# A minibinder against a bacterial Apea-like HEPN domain-containing protein

Target sequence: MPSRSDNTSKWKDLSQIDYFGLFIKNWLAFNSWYRGHHPNLESDRHCIEAIKNTQDARNSAYIIFNRLLTGTGKDAISFRDNLDGLATSLSRVTLTVPPRGTPTVPAYIGALSFNNALIDKSSTNYQNLIRTSGQHHKISIGSIFVIDDSETLYKGSLELIYQIRCLLFHGDLEPSDENHQIVKYAYLVINAIMENL

Starting binder, 84 residues: GRFSRAFQRRFRRFLDFLDRFFRALRRRARKNPKKAWRLFYRFLRALDDEFDDLFPPDDDGEDGSLRALDRLEDLLAELIAELS

The two are predicted to dock like this:
């Protein structure tokens, strides 16, 4: 199948540039927010780990994520649709990130996907995170079922969006139609959180 | 918050420069998408290089952050001019 980037020169599409810009602006605002919450941590990676692992009233981003994930209103339905859109858009490409681990924070390894982002590599209970269609207490995201656990989904979603930011900022995210959809859904997910902080 | 009101005003000004840059990119992308893409990635590399200075870990004061914002704004002005 011919490449869509070769066929359309999608940079000319104003809506696609808008999502790249919107995502960058939103990430910078989010970055300012989490750096303000962790002023003593040395690196962006450590700050993200701290935000991922603070899953209570001390972290308003988690509280908002949980409310949107579990709610019944239009904003919650839209949020879950955007998580599904992010998962679906990522399934159409294979994006691989360079390892960026630290002694205390393992590198992300493998193709960028919800499945890989949700796997707790340090856990002996890996199968407890991934669900089949016949199991209870599950949420459908893209082509997978995962345990309906706001903490797990929050950590995985945040890791995915952080990795997308890293790919973008390092020039590793070419402006294909598929990558523009990824950035769109990453923006929509993080923006829903940012609007409510 | 952690950051002074003066820094917050400068950060918002930087975001306004960024909005102007993306508008200029959109206009240029219709005529010369390859140039628009090149200038977009020049900015992203510079932003990545400045990233740790923008929000440093702590008690060093805000002078490094303000200088990083100055450098990024100067670059944005240069890129906007190249997009004209």
């Amino acid at each position: 199948m011919p490449s869509r980037s070769d066929n359309t020169s999608k940079w000319k599409d104003l809506s696609q540039i808008d999502y790249f810009g919107l995502f960058i602006k939103n990430w910078l605002a989010f970055n300012s927010w989490y750096r303000g919450h962790h002023p003593n941590l040395e690196s962006d990676r450590h700050c993200i780990e701290a935000i991922k692992n603070t899953q209570d009233a001390r972290n308003s981003a988690y509280i908002i994520f949980n409310r949107l994930l579990t709610g019944t209103g239009k904003d919650a339905i839209s949020f879950r649709d955007n998580l599904d859109g992010l998962a679906t858009s990522l399934s159409r490409v294979t994006l691989t990130v360079p390892p960026r681990g630290t002694p205390t924070v393992p590198a992300y390894i493998g193709a960028l996907s919800f499945n890989n982002a949700l796997i707790d590599k340090s856990s002996t209970n890996y199968q407890n995170l991934i669900r089949t269609s016949g199991q209870h207490h599950k949420i459908s995201i893209g082509s997978i079922f995962v345990i309906d656990d706001s903490e797990t989904l929050y950590k995985g979603s945040l890791e995915l969006i952080y990795q997308i930011r890293c790919l973008l900022f390092h020039g590793d995210l070419e402006p294909s139609d598929e990558n523009h959809q990824i950035v769109k859904y990453a923006y929509l997910v993080i923006n829903a959180i940012m609007e409510n902080l | 918050g952690r950051f002074s009101r003066a820094f917050q005003r400068r950060f918002r000004r930087f975001l306004d420069f960024l909005d102007r840059f993306f508008r200029a990119l959109r206009r240029r992308a219709r005529k010369n998408p390859k140039k628009a893409w090149r200038l977009f990635y020049r900015f992203l590399r510079a932003l990545d290089d400045e990233f740790d200075d923008l929000f440093p870990p702590d008690d060093d004061g805000e002078d490094g952050s303000l200088r990083a914002l100055d450098r990024l704004e100067d670059l944005l002005a240069e890129l906007i001019a190249e997009l004209s």

All structures and outcomes were computed rather than measured, with each effect inferred by comparing predicted interfaces.

## The two helices and the following loop

The first design carried the binder substitutions L25→A/P57→I, which improved predicted binding and made it the incumbent. In the loop after helix 2, I57 kept proline's contact with target E42 and also reached N40, while position 25 in helix 1 still only grazed target I17. Binder F3 and W37 gained contacts too, and neither substitution could be credited alone.

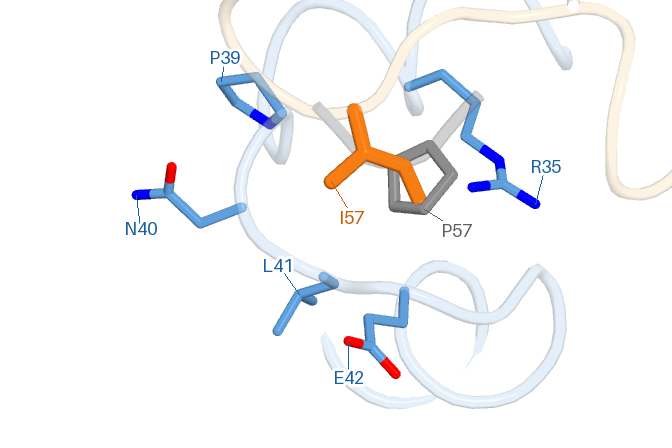
P57→I beside target R35, P39, N40, L41 and E42, with the old side chain gray, the new one orange and target residues blue. These views use one predicted model apiece and draw its polar contacts as dashes; some don't hold up in repeat predictions, and the text doesn't count them.

With R26→F/L44→V/D58→Y, predicted binding was greatly reduced. F26 still lay against target L14, I17 and D18 but could not form arginine's salt bridge to D18. V44 in helix 2 exchanged target I24 and L168 for F169, and loop residue 58 lost its backbone hydrogen bond with target P39. Any of these changes could have contributed.

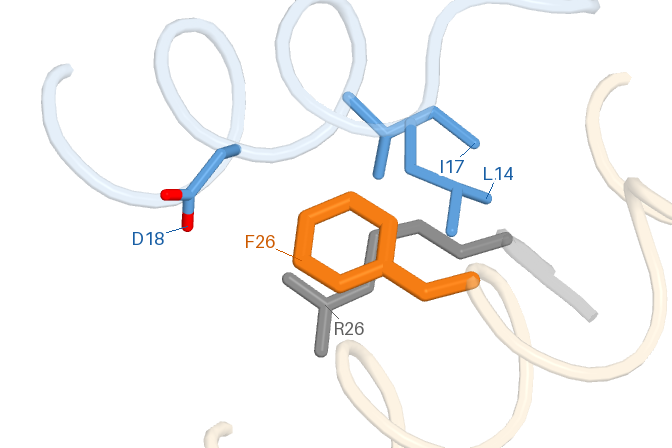
R26→F with target L14, I17 and D18.

The helix 2 pair F40→Y/L54→T reduced predicted binding sharply. F40 had rested against target I17, F20 and I24, whereas tyrosine kept only F20. Position 54 was peripheral before and after, so a hydroxyl entering this nonpolar patch seemed the likelier cause.

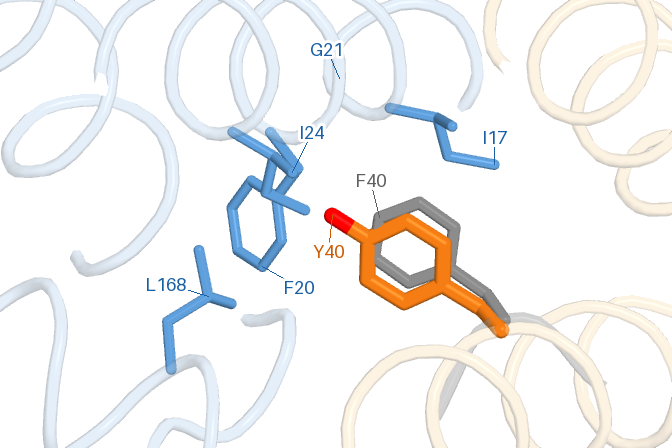
F40→Y among target I17, F20, G21, I24 and L168.

L47→I/D48→S/F55→K left predicted binding much reduced. I47 preserved the contacts with target L28 and F169, but S48 gave up the salt bridge to target R165. In the loop, lysine failed to replace the phenyl ring lying across target N31, S32 and R35, and binder F51 also lost contacts.

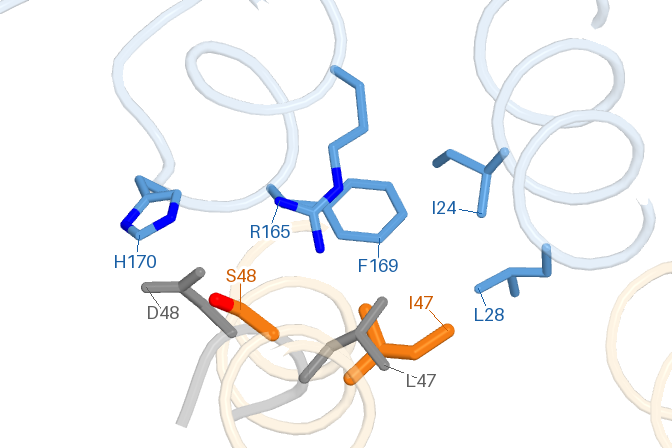
D48→S and L47→I near target I24, L28, R165, F169 and H170.

The single substitution F51→Y in helix 2 improved predicted binding and was carried forward. The ring stayed against target N31, D44, R165 and F169, and the tyrosine added hydrogen bonds to target W27, N31, Y34 and D44. Giving these polar groups a partner apparently outweighed the loss of the salt bridges made by binder D48 and D52.

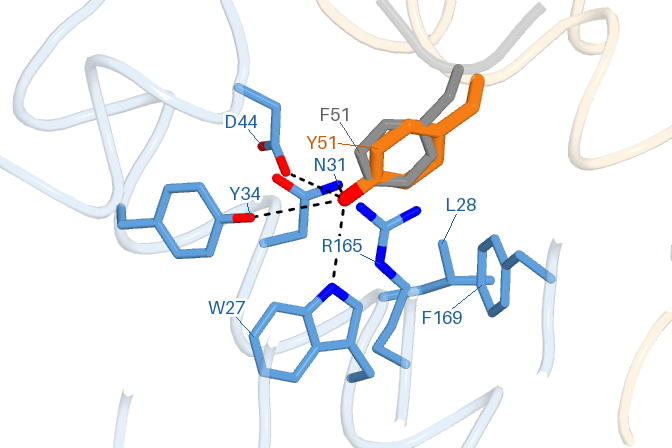
F51→Y among target W27, N31, Y34, D44, R165 and F169.

## Target K25, the nonpolar patch and the rim

When D19→T was made in helix 1, predicted binding was strongly reduced. A salt bridge to target K25 became a hydrogen bond, suggesting that a neutral hydroxyl was a poor substitute for a carboxylate beside this lysine.

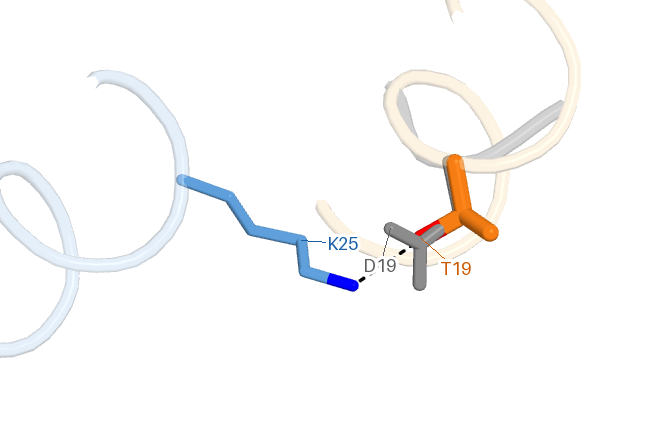
D19→T opposite target K25.

L15→E/F40→Y/I57→L brought a large reduction in predicted binding. E15 in helix 1 only brushed target K25, and L57 made closer contact with target R35, L41 and E42. Y40 hydrogen-bonded to the backbone of target G21 but again lost I17, consistent with a poor fit for tyrosine, although that substitution was not isolated.

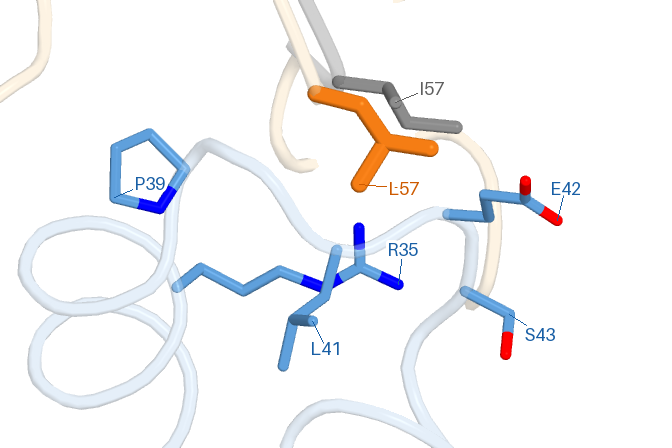
I57→L beside target R35, P39, L41, E42 and S43.

In the loop design P56→S/I57→Y, predicted binding was reduced. Both positions had only skimmed the target; afterwards S56 had no stable contact and Y57 merely grazed target P39. Losing proline's rigidity may have mattered, but such light contacts explained little.

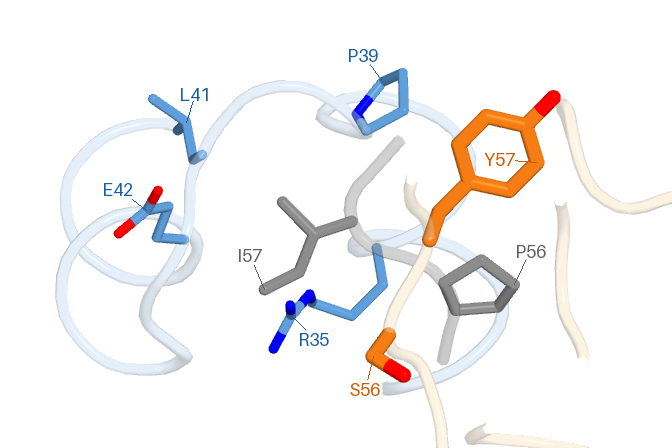
I57→Y and P56→S near target R35, P39, L41 and E42.

F40→W on its own greatly reduced predicted binding. Tryptophan retained target F20 and I24 but lost I17 and G21, and binder L47 came away from target L28. The larger ring probably fitted this patch less well than phenylalanine.

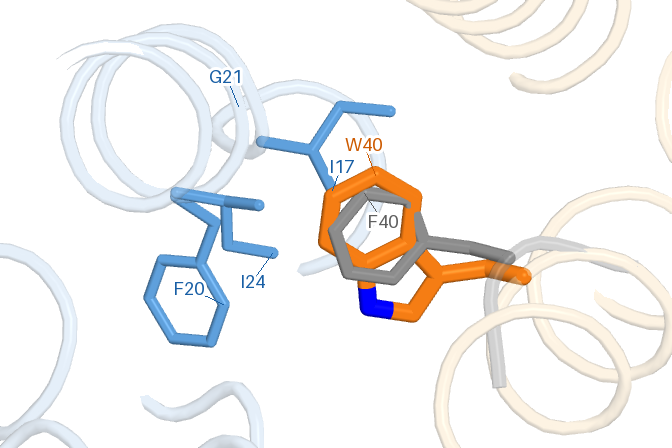
F40→W with target I17, F20, G21 and I24.

With D19→S, predicted binding was sharply reduced. Like threonine, serine offered target K25 a hydrogen bond in place of the salt bridge. Since serine is unbranched, the shared result pointed to the missing charge more than to threonine's shape.

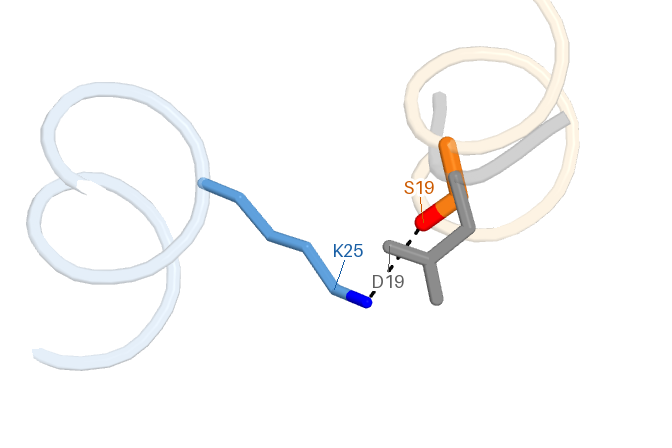
D19→S opposite target K25.

The combination A25→S/L47→Q/F55→Y reduced predicted binding severely. Each substitution added polarity, including where L47 had met target L28 and F169 and where F55 had covered target N31, S32 and R35. The binder could not be placed reliably, so there were no new contacts to interpret.

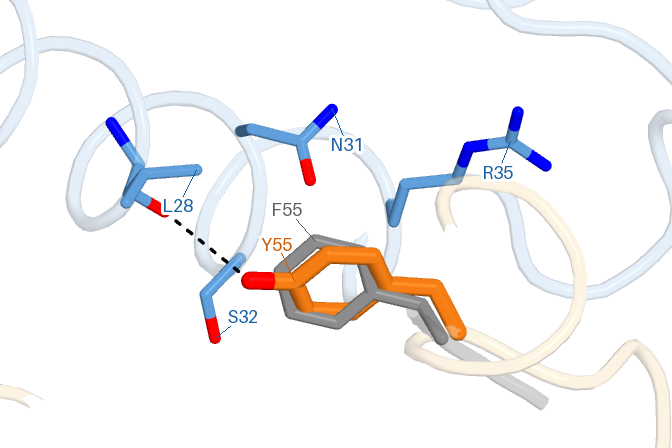
F55→Y with target L28, N31, S32 and R35.

Reversing a charge with D19→K greatly reduced predicted binding. The modelled complex was too uncertain to read, but a lysine facing target K25 would be expected to turn attraction into repulsion. Every replacement tried here had removed the negative charge and fared badly.

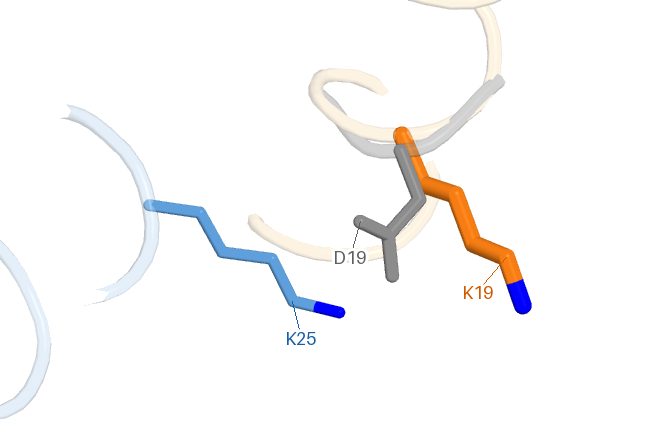
D19→K with target K25.

## Around target L14 and F169

For R26→Q/P33→A/L44→A, the result was a steep reduction in predicted binding. Q26 traded the salt bridge with target D18 for hydrogen bonds to the backbone of target S15, I17 and D18, while A33 in helix 2 still met target W11 and L14. A44 lost leucine's close contact with target I24 and L168, possibly leaving a gap.

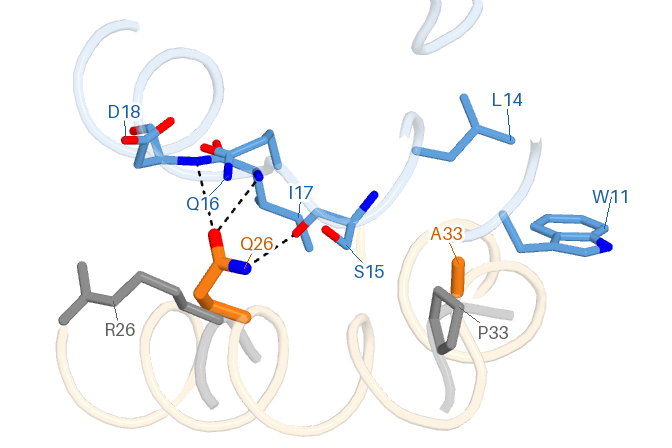
R26→Q and P33→A near target W11, L14, S15, I17 and D18.

R30→E/D48→N improved predicted binding, and this design became the incumbent. In helix 1, R30 had scarcely reached target W11, whereas E30 settled against target L14. D48 had already lost its salt bridge, and the neutral amide kept target F169 while adding a hydrogen bond to H170. Either substitution could have supplied the gain.

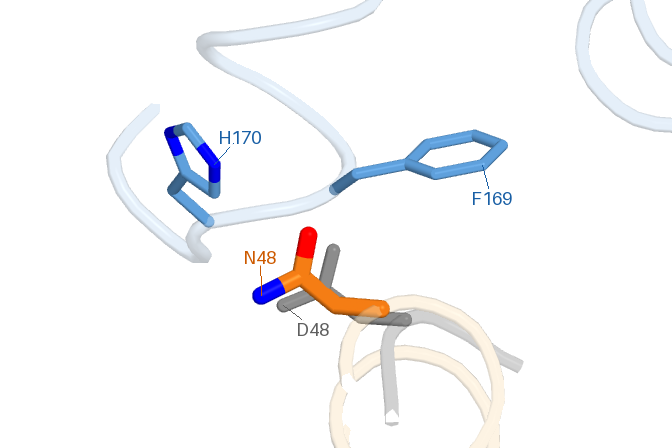
D48→N beside target F169 and H170.

## The binder's N-terminal loop and helices

After F3→Y, predicted binding was reduced. Phenylalanine had lain along target S32, R35 and G36; tyrosine kept G36 and hydrogen-bonded to the S32 backbone but lost R35. Binder N48 and D58 also lost hydrogen bonds, so the new one apparently did not repay the disturbance.

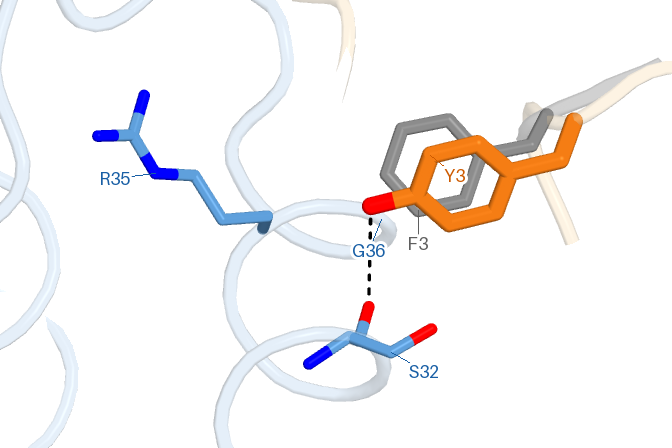
F3→Y with target S32, R35 and G36.

R2→A/R26→Q left predicted binding essentially unchanged, and the incumbent stood. Position 2 moved from a glancing contact with target G36 to lie against P39, and Q26 again replaced the salt bridge with hydrogen bonds to the target backbone. Glutamine thus seemed tolerated, implicating the alanines at 33 or 44 in its earlier poor showing.

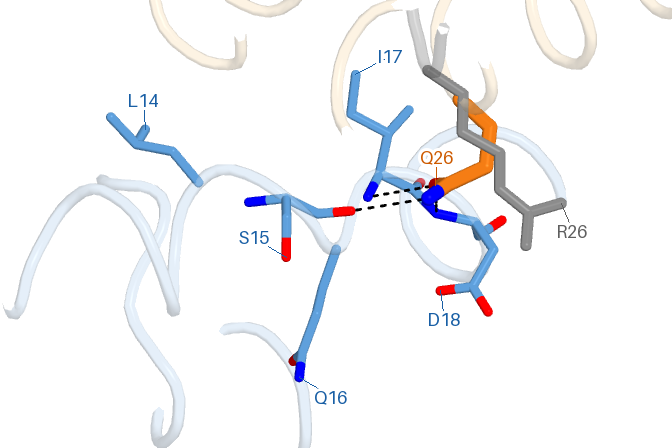
R26→Q beside target L14, S15, Q16, I17 and D18.

With G1→S/R26→Q/L44→V, predicted binding was improved, and all three were kept. S1 lightly met target G36 and H37 where glycine had no stable contact, and neighbouring R2 gained hydrogen bonds to the backbone of target R35 and G36. Q26 bonded to the target backbone as before, while V44 kept target F169 but released I24 and L168. The better-anchored N-terminus was a plausible, though not isolated, source of the gain. Valine's presence here also suggested that it had not by itself caused the loss seen with R26→F/L44→V/D58→Y.

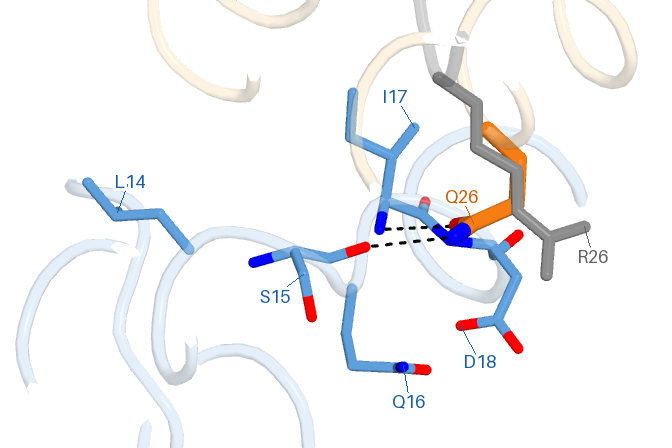
R26→Q with the target segment from L14 to D18.

## The whole interface

This last design was the best overall, with predicted binding greatly improved over the start and a confidently modelled interface. It carried G1→S/L25→A/R26→Q/R30→E/L44→V/D48→N/F51→Y/P57→I.

Final binder: SRFSRAFQRRFRRFLDFLDRFFRAAQRRAEKNPKKAWRLFYRFVRALNDEYDDLFPIDDDGEDGSLRALDRLEDLLAELIAELS

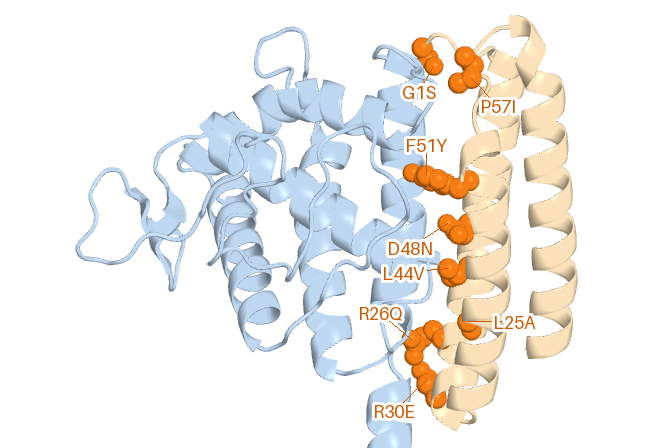
The final complex, with the target pale blue, the binder pale orange and side chains that differ from the start as orange spheres.

The predictions most clearly favored aspartate at binder position 19 to pair with target K25, phenylalanine at 40 against target I17, F20 and I24, and tyrosine at 51 to hydrogen-bond with target W27, N31 and D44. They also preferred phenylalanine to tyrosine at binder position 3, beside target R35 and G36.

Combined substitutions gave weaker support for a nonpolar residue at 47 against target L28 and F169, phenylalanine at 55, leucine or valine at 44, and asparagine at 48. Position 26 accommodated either arginine, pairing with target D18, or glutamine, bonding to the nearby backbone.

The predictions disfavored neutralizing or reversing the charge at 19, enlarging the ring at 40 and, less certainly, trimming 44 to alanine. Adding a hydroxyl to an interface phenylalanine was favored only at 51, where the ring kept its place and polar target side chains lay within reach.